Editing a nanobody against a DUF192 domain-containing protein

The starting design was a 118-residue nanobody that sat against a loop-rich face of a DUF192 domain-containing protein from Roseibium aggregatum. All structures and binding outcomes described here are computational predictions, not experimental measurements. Residues are numbered sequentially along each chain, with no antibody numbering scheme.

Target: MAAGGEIPLPTEDLTIATEKGPQQFTVEVAATDEQKAKGLMFRERMALNQGMLFLFQAAGERYFWMKNTPLSLDIIFIDDRGSIISIAEGTTPYSETVIPSQGAAKYVLELLAGTSRRLGIKPGDQVQSSSIK

Starting nanobody: QVQLVETGGGLVQAGGSLRLSCATSGFISRVMVSGWYRQAPGKERELVASINFLGRLNYADSVKGRFTISRDNAKNTISLEMNSLKPDDTAVYYCNIQRLLGSTSDNWGQGTQVTVSS

This is the structural model for those sequences.
Amino acid sequence: MAAGGEIPLPTEDLTIATEKGPQQFTVEVAATDEQKAKGLMFRERMALNQGMLFLFQAAGERYFWMKNTPLSLDIIFIDDRGSIISIAEGTTPYSETVIPSQGAAKYVLELLAGTSRRLGIKPGDQVQSSSIK
Amino acid sequence: QVQLVETGGGLVQAGGSLRLSCATSGFISRVMVSGWYRQAPGKERELVASINFLGRLNYADSVKGRFTISRDNAKNTISLEMNSLKPDDTAVYYCNIQRLLGSTSDNWGQGTQVTVSS
């Protein structure tokens, strides 16, 4: 449990439109520099329908890594229209290998590794949430 | 703390030129992308030009052939040379760097106004 001095991240519902139909998640939202820098670092558990959505002020090349991150993740890069650009599947825990967006991303969604393959989430799929406009 | 300070903005006639400069100070390790963005009134902030850690350049279509981004690592500066300016280039221009500090990190300057008169 977090100490009383930490403020939990806001959450929101998020839907990905896939060939298998809509796939729904509840995501924590990382919007400030500190929230994004921490990300899912040190997080040891996350439910299959949970994730983290990173918000940037403008679309651009994005670079992520798995430093201090125990969970294996699918990192999903999303353009300013809410369309998935690329997916880094099954990232290696604790790796300091740099992971590029391979395009201009305004949002990044982190899910548990394997989620994209299991649910048929692919580049080009549309992502919808209150934060993605 | 990283501080980004833009200079070189101002009022210029259409067809004119300006050179923007962005000085970076503080701890600047693991910079992955350096760039210039702009935001006109009532519009969203958009990429103008960027240079990544491998030296790859990226320009918005609306500025290709007219704008040039450069980086001087010895002086910790990022510059935008803007030629053949148009009224549609009027905006606040922001310097930006993205670092790998933790998962990711995004740092912005406070912006400099560029106004292009017809």

CDR3 made the most extensive contact. Its Leu100 lay against the target's Tyr63, Phe64, Trp65 and Val98, while Gln98 and Asp106 engaged the target's Arg62. CDR1 and CDR2 gathered around Tyr63, and the framework reached the target's Gln57, Ala58 and Lys106. Each step edited the working design, meaning the best nanobody so far, and was compared with it.

With Asn52Arg in place, the binder appeared in the model to fall far short of the working design. This CDR2 asparagine had hydrogen-bonded to the target's Tyr63. The variant could not be placed reliably, but a long, charged arginine may be a poor substitute for a short polar group there.

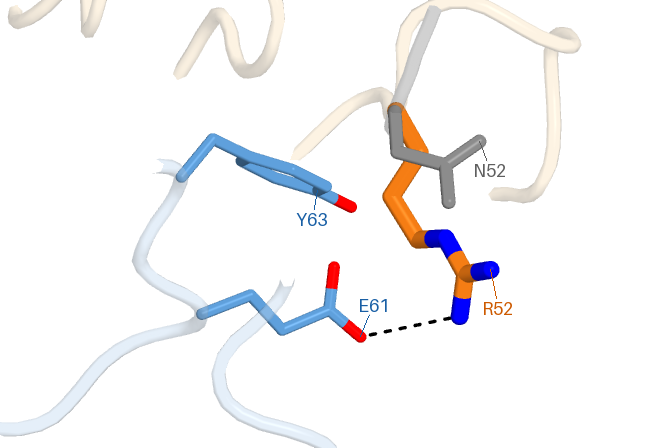
Asn52Arg near the target's Glu61 and Tyr63, with the old side chain in gray, the new one in orange and target residues in blue. Each close-up shows one of several predicted models, with close polar atoms joined by dashes; the discussion ignores those that don't recur across predictions.

Binding-wise, the Arg30Ile + Asn52Ile variant was predicted to be badly impaired. Arg30 in CDR1 had rested on the target's Trp65, as arginines often do on aromatic rings, and isoleucine cannot reproduce the side-chain hydrogen bond of Asn52. No dependable binding mode emerged to show which change mattered.

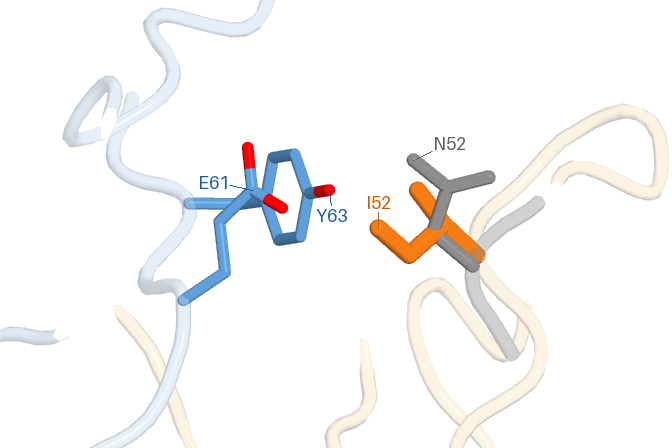
Asn52Ile near the target's Glu61 and Tyr63.

The computed verdict on Phe53Leu + Gly102Ser was much worse binding. In CDR2, Leu53 lost the contact that phenylalanine had made with the target's Tyr63. In CDR3, Ser102 kept the backbone hydrogen bond to the target's Trp65 and added contact with Ala37 and Met41. Its neighbours gained hydrogen bonds too, but the binder's Thr104 lost its hold on the target's Lys36 and Ala37, and the binder's Met32 left the target's Val98. The gains apparently did not cover the losses.

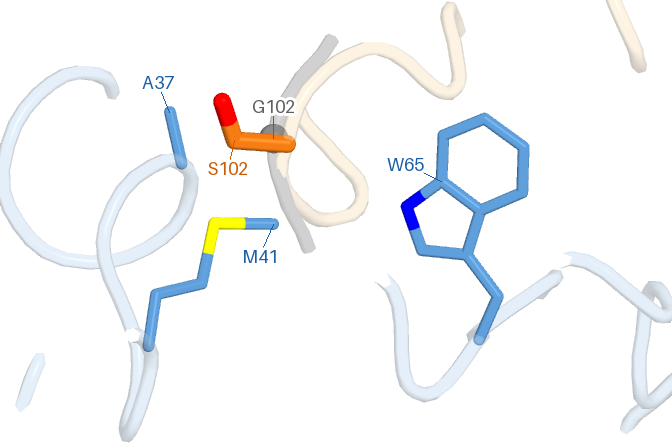
Gly102Ser with the target's Ala37, Met41 and Trp65.

When Phe53Trp + Leu100Phe was introduced, the predicted complex was far weaker. Both original residues had touched the target's Tyr63, so enlarging them together may have crowded that ring. This is only a guess, as the model found no convincing placement.

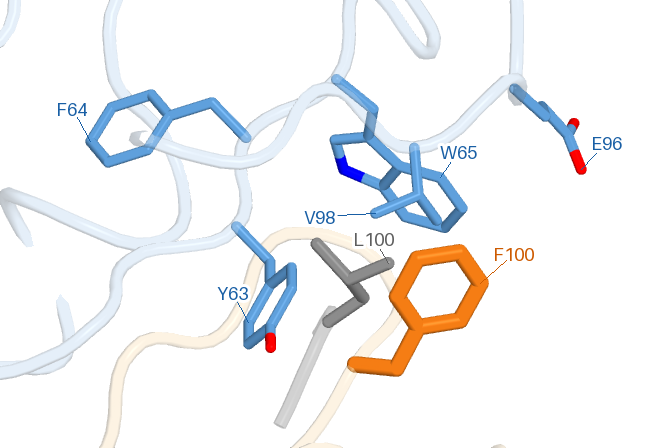
Leu100Phe among the target's Tyr63, Phe64, Trp65, Glu96 and Val98.

Leu100Glu was expected to leave the binder much less able to bind. Its position on the target became uncertain, but the likely reason is simple: leucine had covered an aromatic, hydrophobic patch, where a carboxylate would give up water without finding a compensating charge.

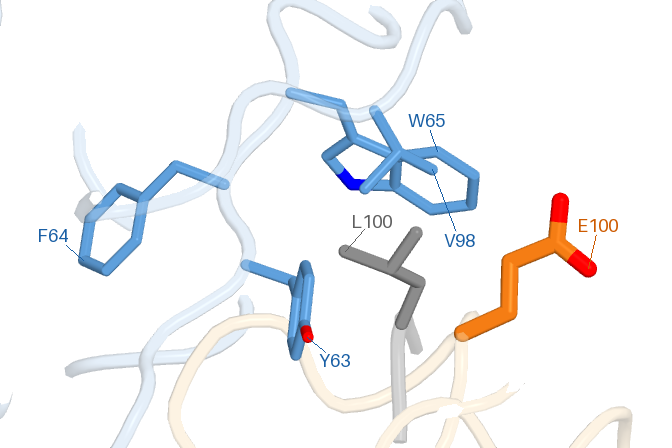
Leu100Glu beside the target's Tyr63, Phe64, Trp65 and Val98.

With Arg30Ser + Phe53Ile, the modelled binder underperformed the working design. The old side chains had leaned on the target's Trp65 and Tyr63 respectively, and neither replacement kept a stable contact. The smaller residues probably left those rings less well covered.

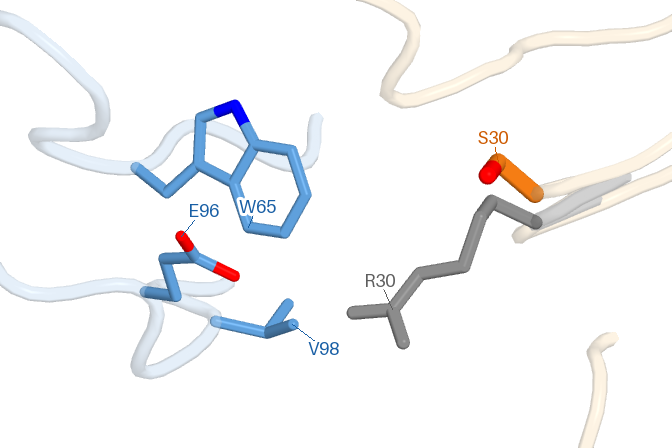
Arg30Ser near the target's Trp65, Glu96 and Val98.

Predicted binding of the Val33Phe + Asp106His variant was severely impaired. Val33 in CDR1 had touched the target's Tyr63, while Asp106 had lain against the target's Phe56 and formed a salt bridge with Arg62. Histidine removes the negative charge that bridge needs, although without a trustworthy structure the bulkier Phe33 could equally be responsible.

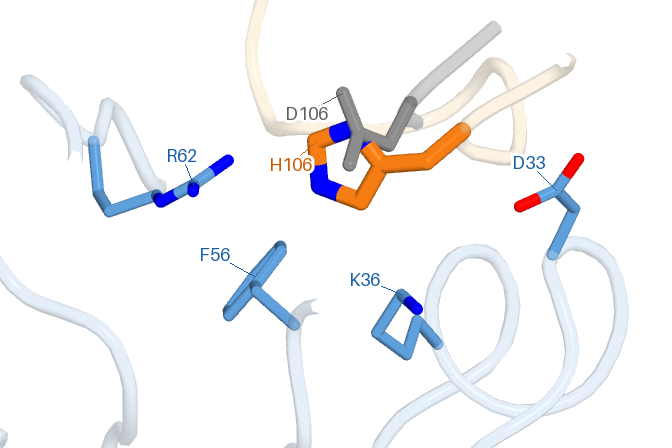
Asp106His, laid onto the earlier design's pose, with the target's Asp33, Lys36, Phe56 and Arg62.

For Val33Trp + Leu100Ile, the computed verdict was worse binding. Both new residues kept their predecessors' partners, but the nanobody shifted. Its Phe53 gained the target's Val98 and its Leu101 gained Tyr63 and Phe64, while framework residues Tyr37 and Arg45 lost their grip around the target's Gln57 and Ala58. An edit that preserves local contacts can evidently still cost distant ones.

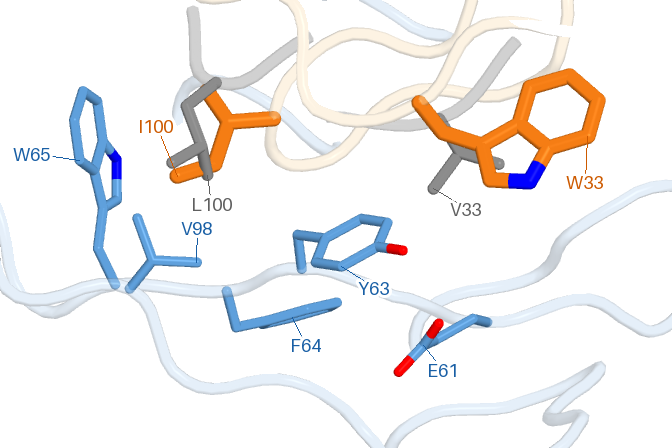
Leu100Ile and Val33Trp with the target's Glu61, Tyr63, Phe64, Trp65 and Val98.

Introducing Gln98Arg + Gly102Phe made the predicted complex much weaker. Gln98 had hydrogen-bonded to the target's Arg62 and Glu61 backbone, and Gly102 had bonded through its own backbone to Trp65. No reliable arrangement was found. Arginine facing arginine could be repulsive, and a ring replacing glycine could strain the loop.

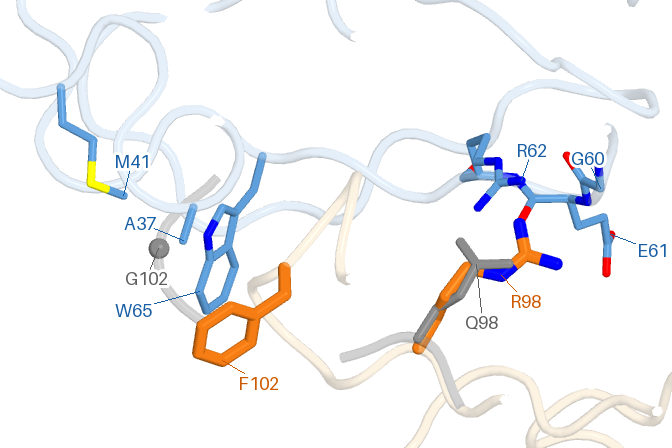
Gly102Phe and Gln98Arg, laid onto the earlier design's pose, near the target's Ala37, Met41, Glu61, Arg62 and Trp65.

Thr104Glu was predicted to leave the nanobody far less able to bind. This CDR3 threonine had nestled against the target's Lys36, Phe56 and Phe64, hydrogen-bonding to the backbone of Ala37 and Tyr63. The variant had no well-defined position, and glutamate is plausibly too long and too charged for that niche.

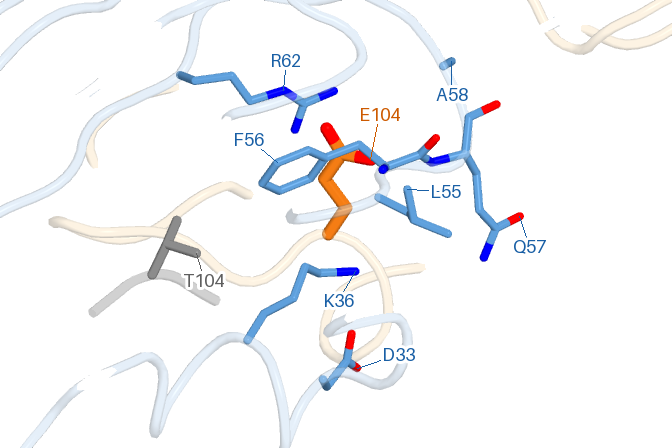
Thr104Glu, laid onto the earlier design's pose, near the target's Asp33, Lys36, Phe56 and Arg62.

With Leu101Ala in place, the binder was predicted to outbind the working design, and the edit was carried forward. Both side chains only grazed the target's Ala37. Elsewhere in CDR3, Asp106 gained a salt bridge with the target's Lys36, though it also approached the like-charged Asp33. Trimming a little-used side chain may have let the loop settle, but the local contacts do not explain the gain.

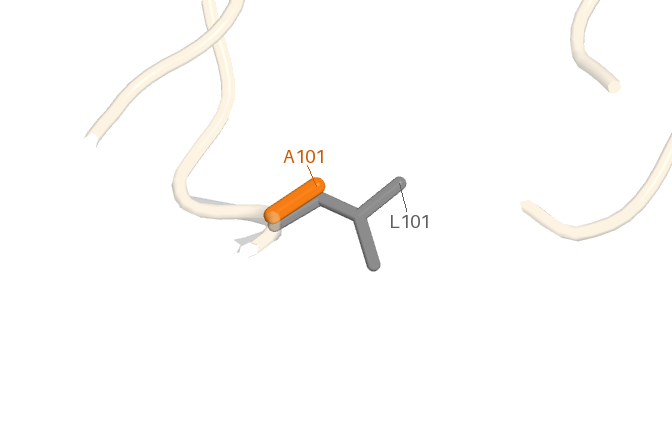
Leu101Ala, with no target residue close enough to be drawn.

Binding-wise, Met32Pro was computed to be greatly impaired. This CDR1 methionine had spanned the target's Tyr63 and Val98. Proline lacks that reach and constrains the backbone, either of which could explain why no credible complex emerged.

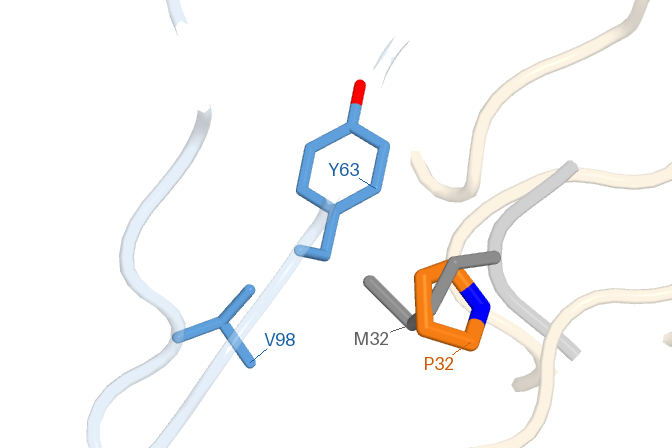
Met32Pro near the target's Tyr63 and Val98.

The predicted verdict on Val33Leu + Ser103Arg was improved binding, and both edits joined the working design. Leu33 only brushed the target's Glu61 and Tyr63. In CDR3, Ser103 had hydrogen-bonded to the backbone of the target's Ala37 and Lys38. Arg103 kept a backbone bond to Ala37, added hydrogen bonds to Trp65 and Thr69, ran alongside Met41 and formed a salt bridge with Glu110. Meanwhile the binder's Gln98 gained a bond to the Glu61 backbone, its Tyr37 lost one to Ala59, and its Asp106 drew away from Lys36 and the like-charged Asp33. Arginine's long stem and charged tip seem to suit this mixed surface, though neither edit was tested alone.

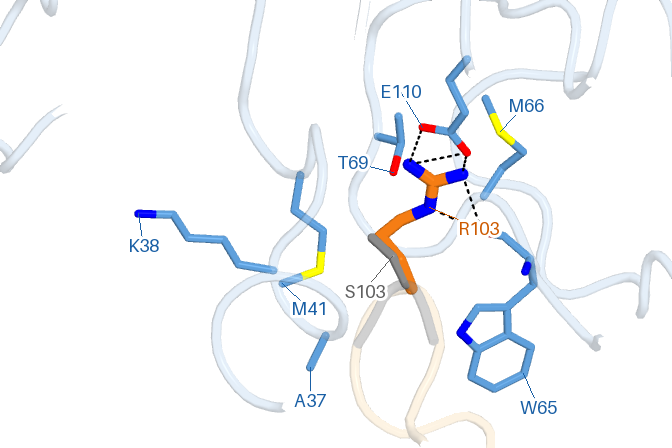
Ser103Arg with the target's Ala37, Lys38, Met41, Trp65, Thr69 and Glu110.

When Met32Trp + Gly102Ser was introduced, the modelled complex was far weaker and its geometry uncertain. Tryptophan may be too bulky for methionine's place against the target's Tyr63 and Val98. Gly102, bonded to the target's Trp65, may need its flexibility, but it was only ever changed alongside another residue.

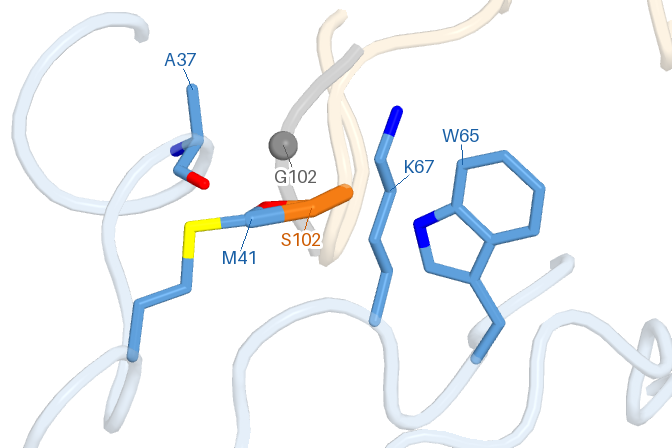
Gly102Ser near the target's Ala37, Met41, Trp65 and Lys67.

Ser34Thr + Asp106Glu was expected to leave the binder better able to bind, and the pair was kept. Position 34 in CDR1 made no lasting contact either way. Glu106 retained the salt bridge to the target's Arg62 but gave up contact with Phe56 and a backbone hydrogen bond to Asp33, while the binder's Thr104 lost a backbone bond to the target's Ala37 and contact with Phe54. These losses do not explain the improvement. Glutamate might reach Arg62 more comfortably, or threonine might steady the nanobody itself.

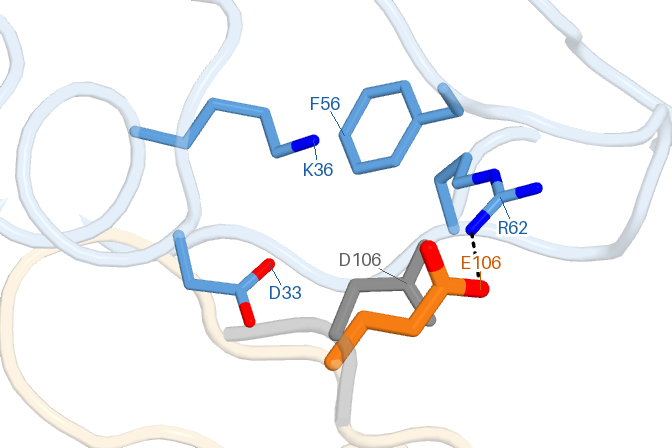
Asp106Glu with the target's Asp33, Lys36, Phe56 and Arg62.

With Arg103Lys + Thr104Ser, the binder appeared in the prediction to fall far below the working design. Lys103 kept the salt bridge to the target's Glu110 and picked up Gly39 and Phe64, but lost Thr69 and the backbone-to-backbone bond with Trp65. Ser104 still touched the target's Phe64 and gained a backbone bond to Ala37, but lost Lys36 and the bond to Tyr63. Conserving charge and a hydroxyl was not enough, suggesting that shape matters at one or both positions.

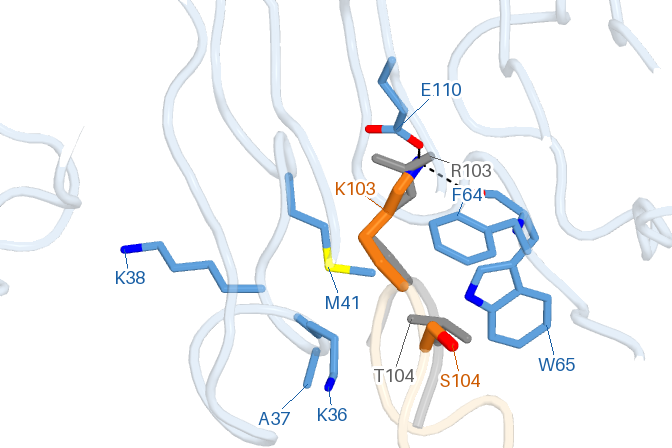
Arg103Lys and Thr104Ser with the target's Lys36, Ala37, Met41, Phe64, Trp65 and Glu110.

Predicted binding of the Leu100Phe + Ala101Val variant was impaired. Phe100 met the same hydrophobic target residues as leucine, and Val101 still only skimmed the target's Ala37, while the binder's Arg103 lost contact with Thr69. Extra bulk may have nudged the loop, though the contacts say little.

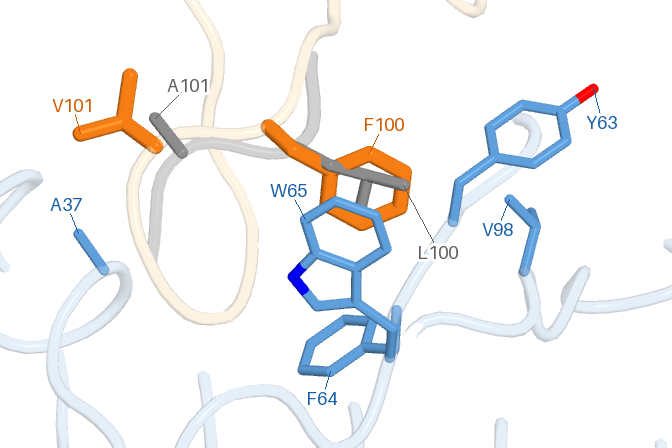
Leu100Phe and Ala101Val near the target's Ala37, Tyr63, Phe64, Trp65 and Val98.

The best design overall carried Val33Leu + Ser34Thr + Leu101Ala + Ser103Arg + Asp106Glu. It was predicted to bind far better than the start, with a confidently modelled interface.

Final nanobody: QVQLVETGGGLVQAGGSLRLSCATSGFISRVMLTGWYRQAPGKERELVASINFLGRLNYADSVKGRFTISRDNAKNTISLEMNSLKPDDTAVYYCNIQRLAGRTSENWGQGTQVTVSS

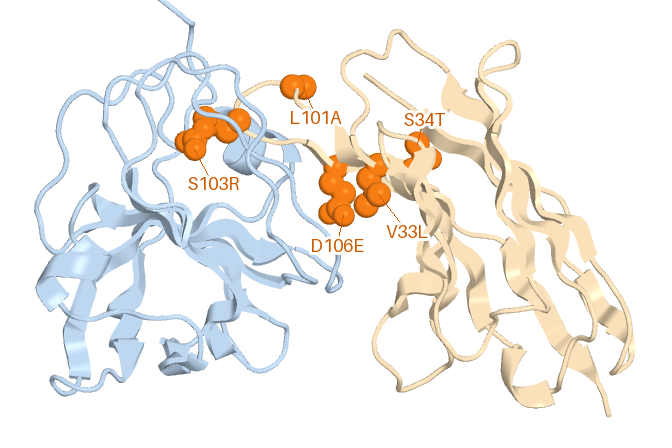
The whole final complex, with the target in pale blue, the binder in pale orange and side chains that differ from the start as orange spheres.

For this target, the predictions favor covering the patch of Tyr63, Phe64, Trp65 and Val98 with the binder's Leu100, flanked by Met32, Phe53 and Arg30. In CDR3 they favor a small residue at 101, glycine at 102, an arginine at 103 reaching the target's Glu110, threonine at 104, glutamine at 98 and a glutamate at 106 facing the target's Arg62. Around the edge, the binder's Tyr37, Arg45 and Trp108 held the target's Gln57 and Ala58, while its Glu44 and Arg56 paired with Lys106 and Glu61. The clearest things to avoid, each seen in isolation, are glutamate at 100 or 104, proline at 32 and arginine at 52. Larger aromatics around the target's Tyr63 also look unfavorable, though that evidence came only from paired edits.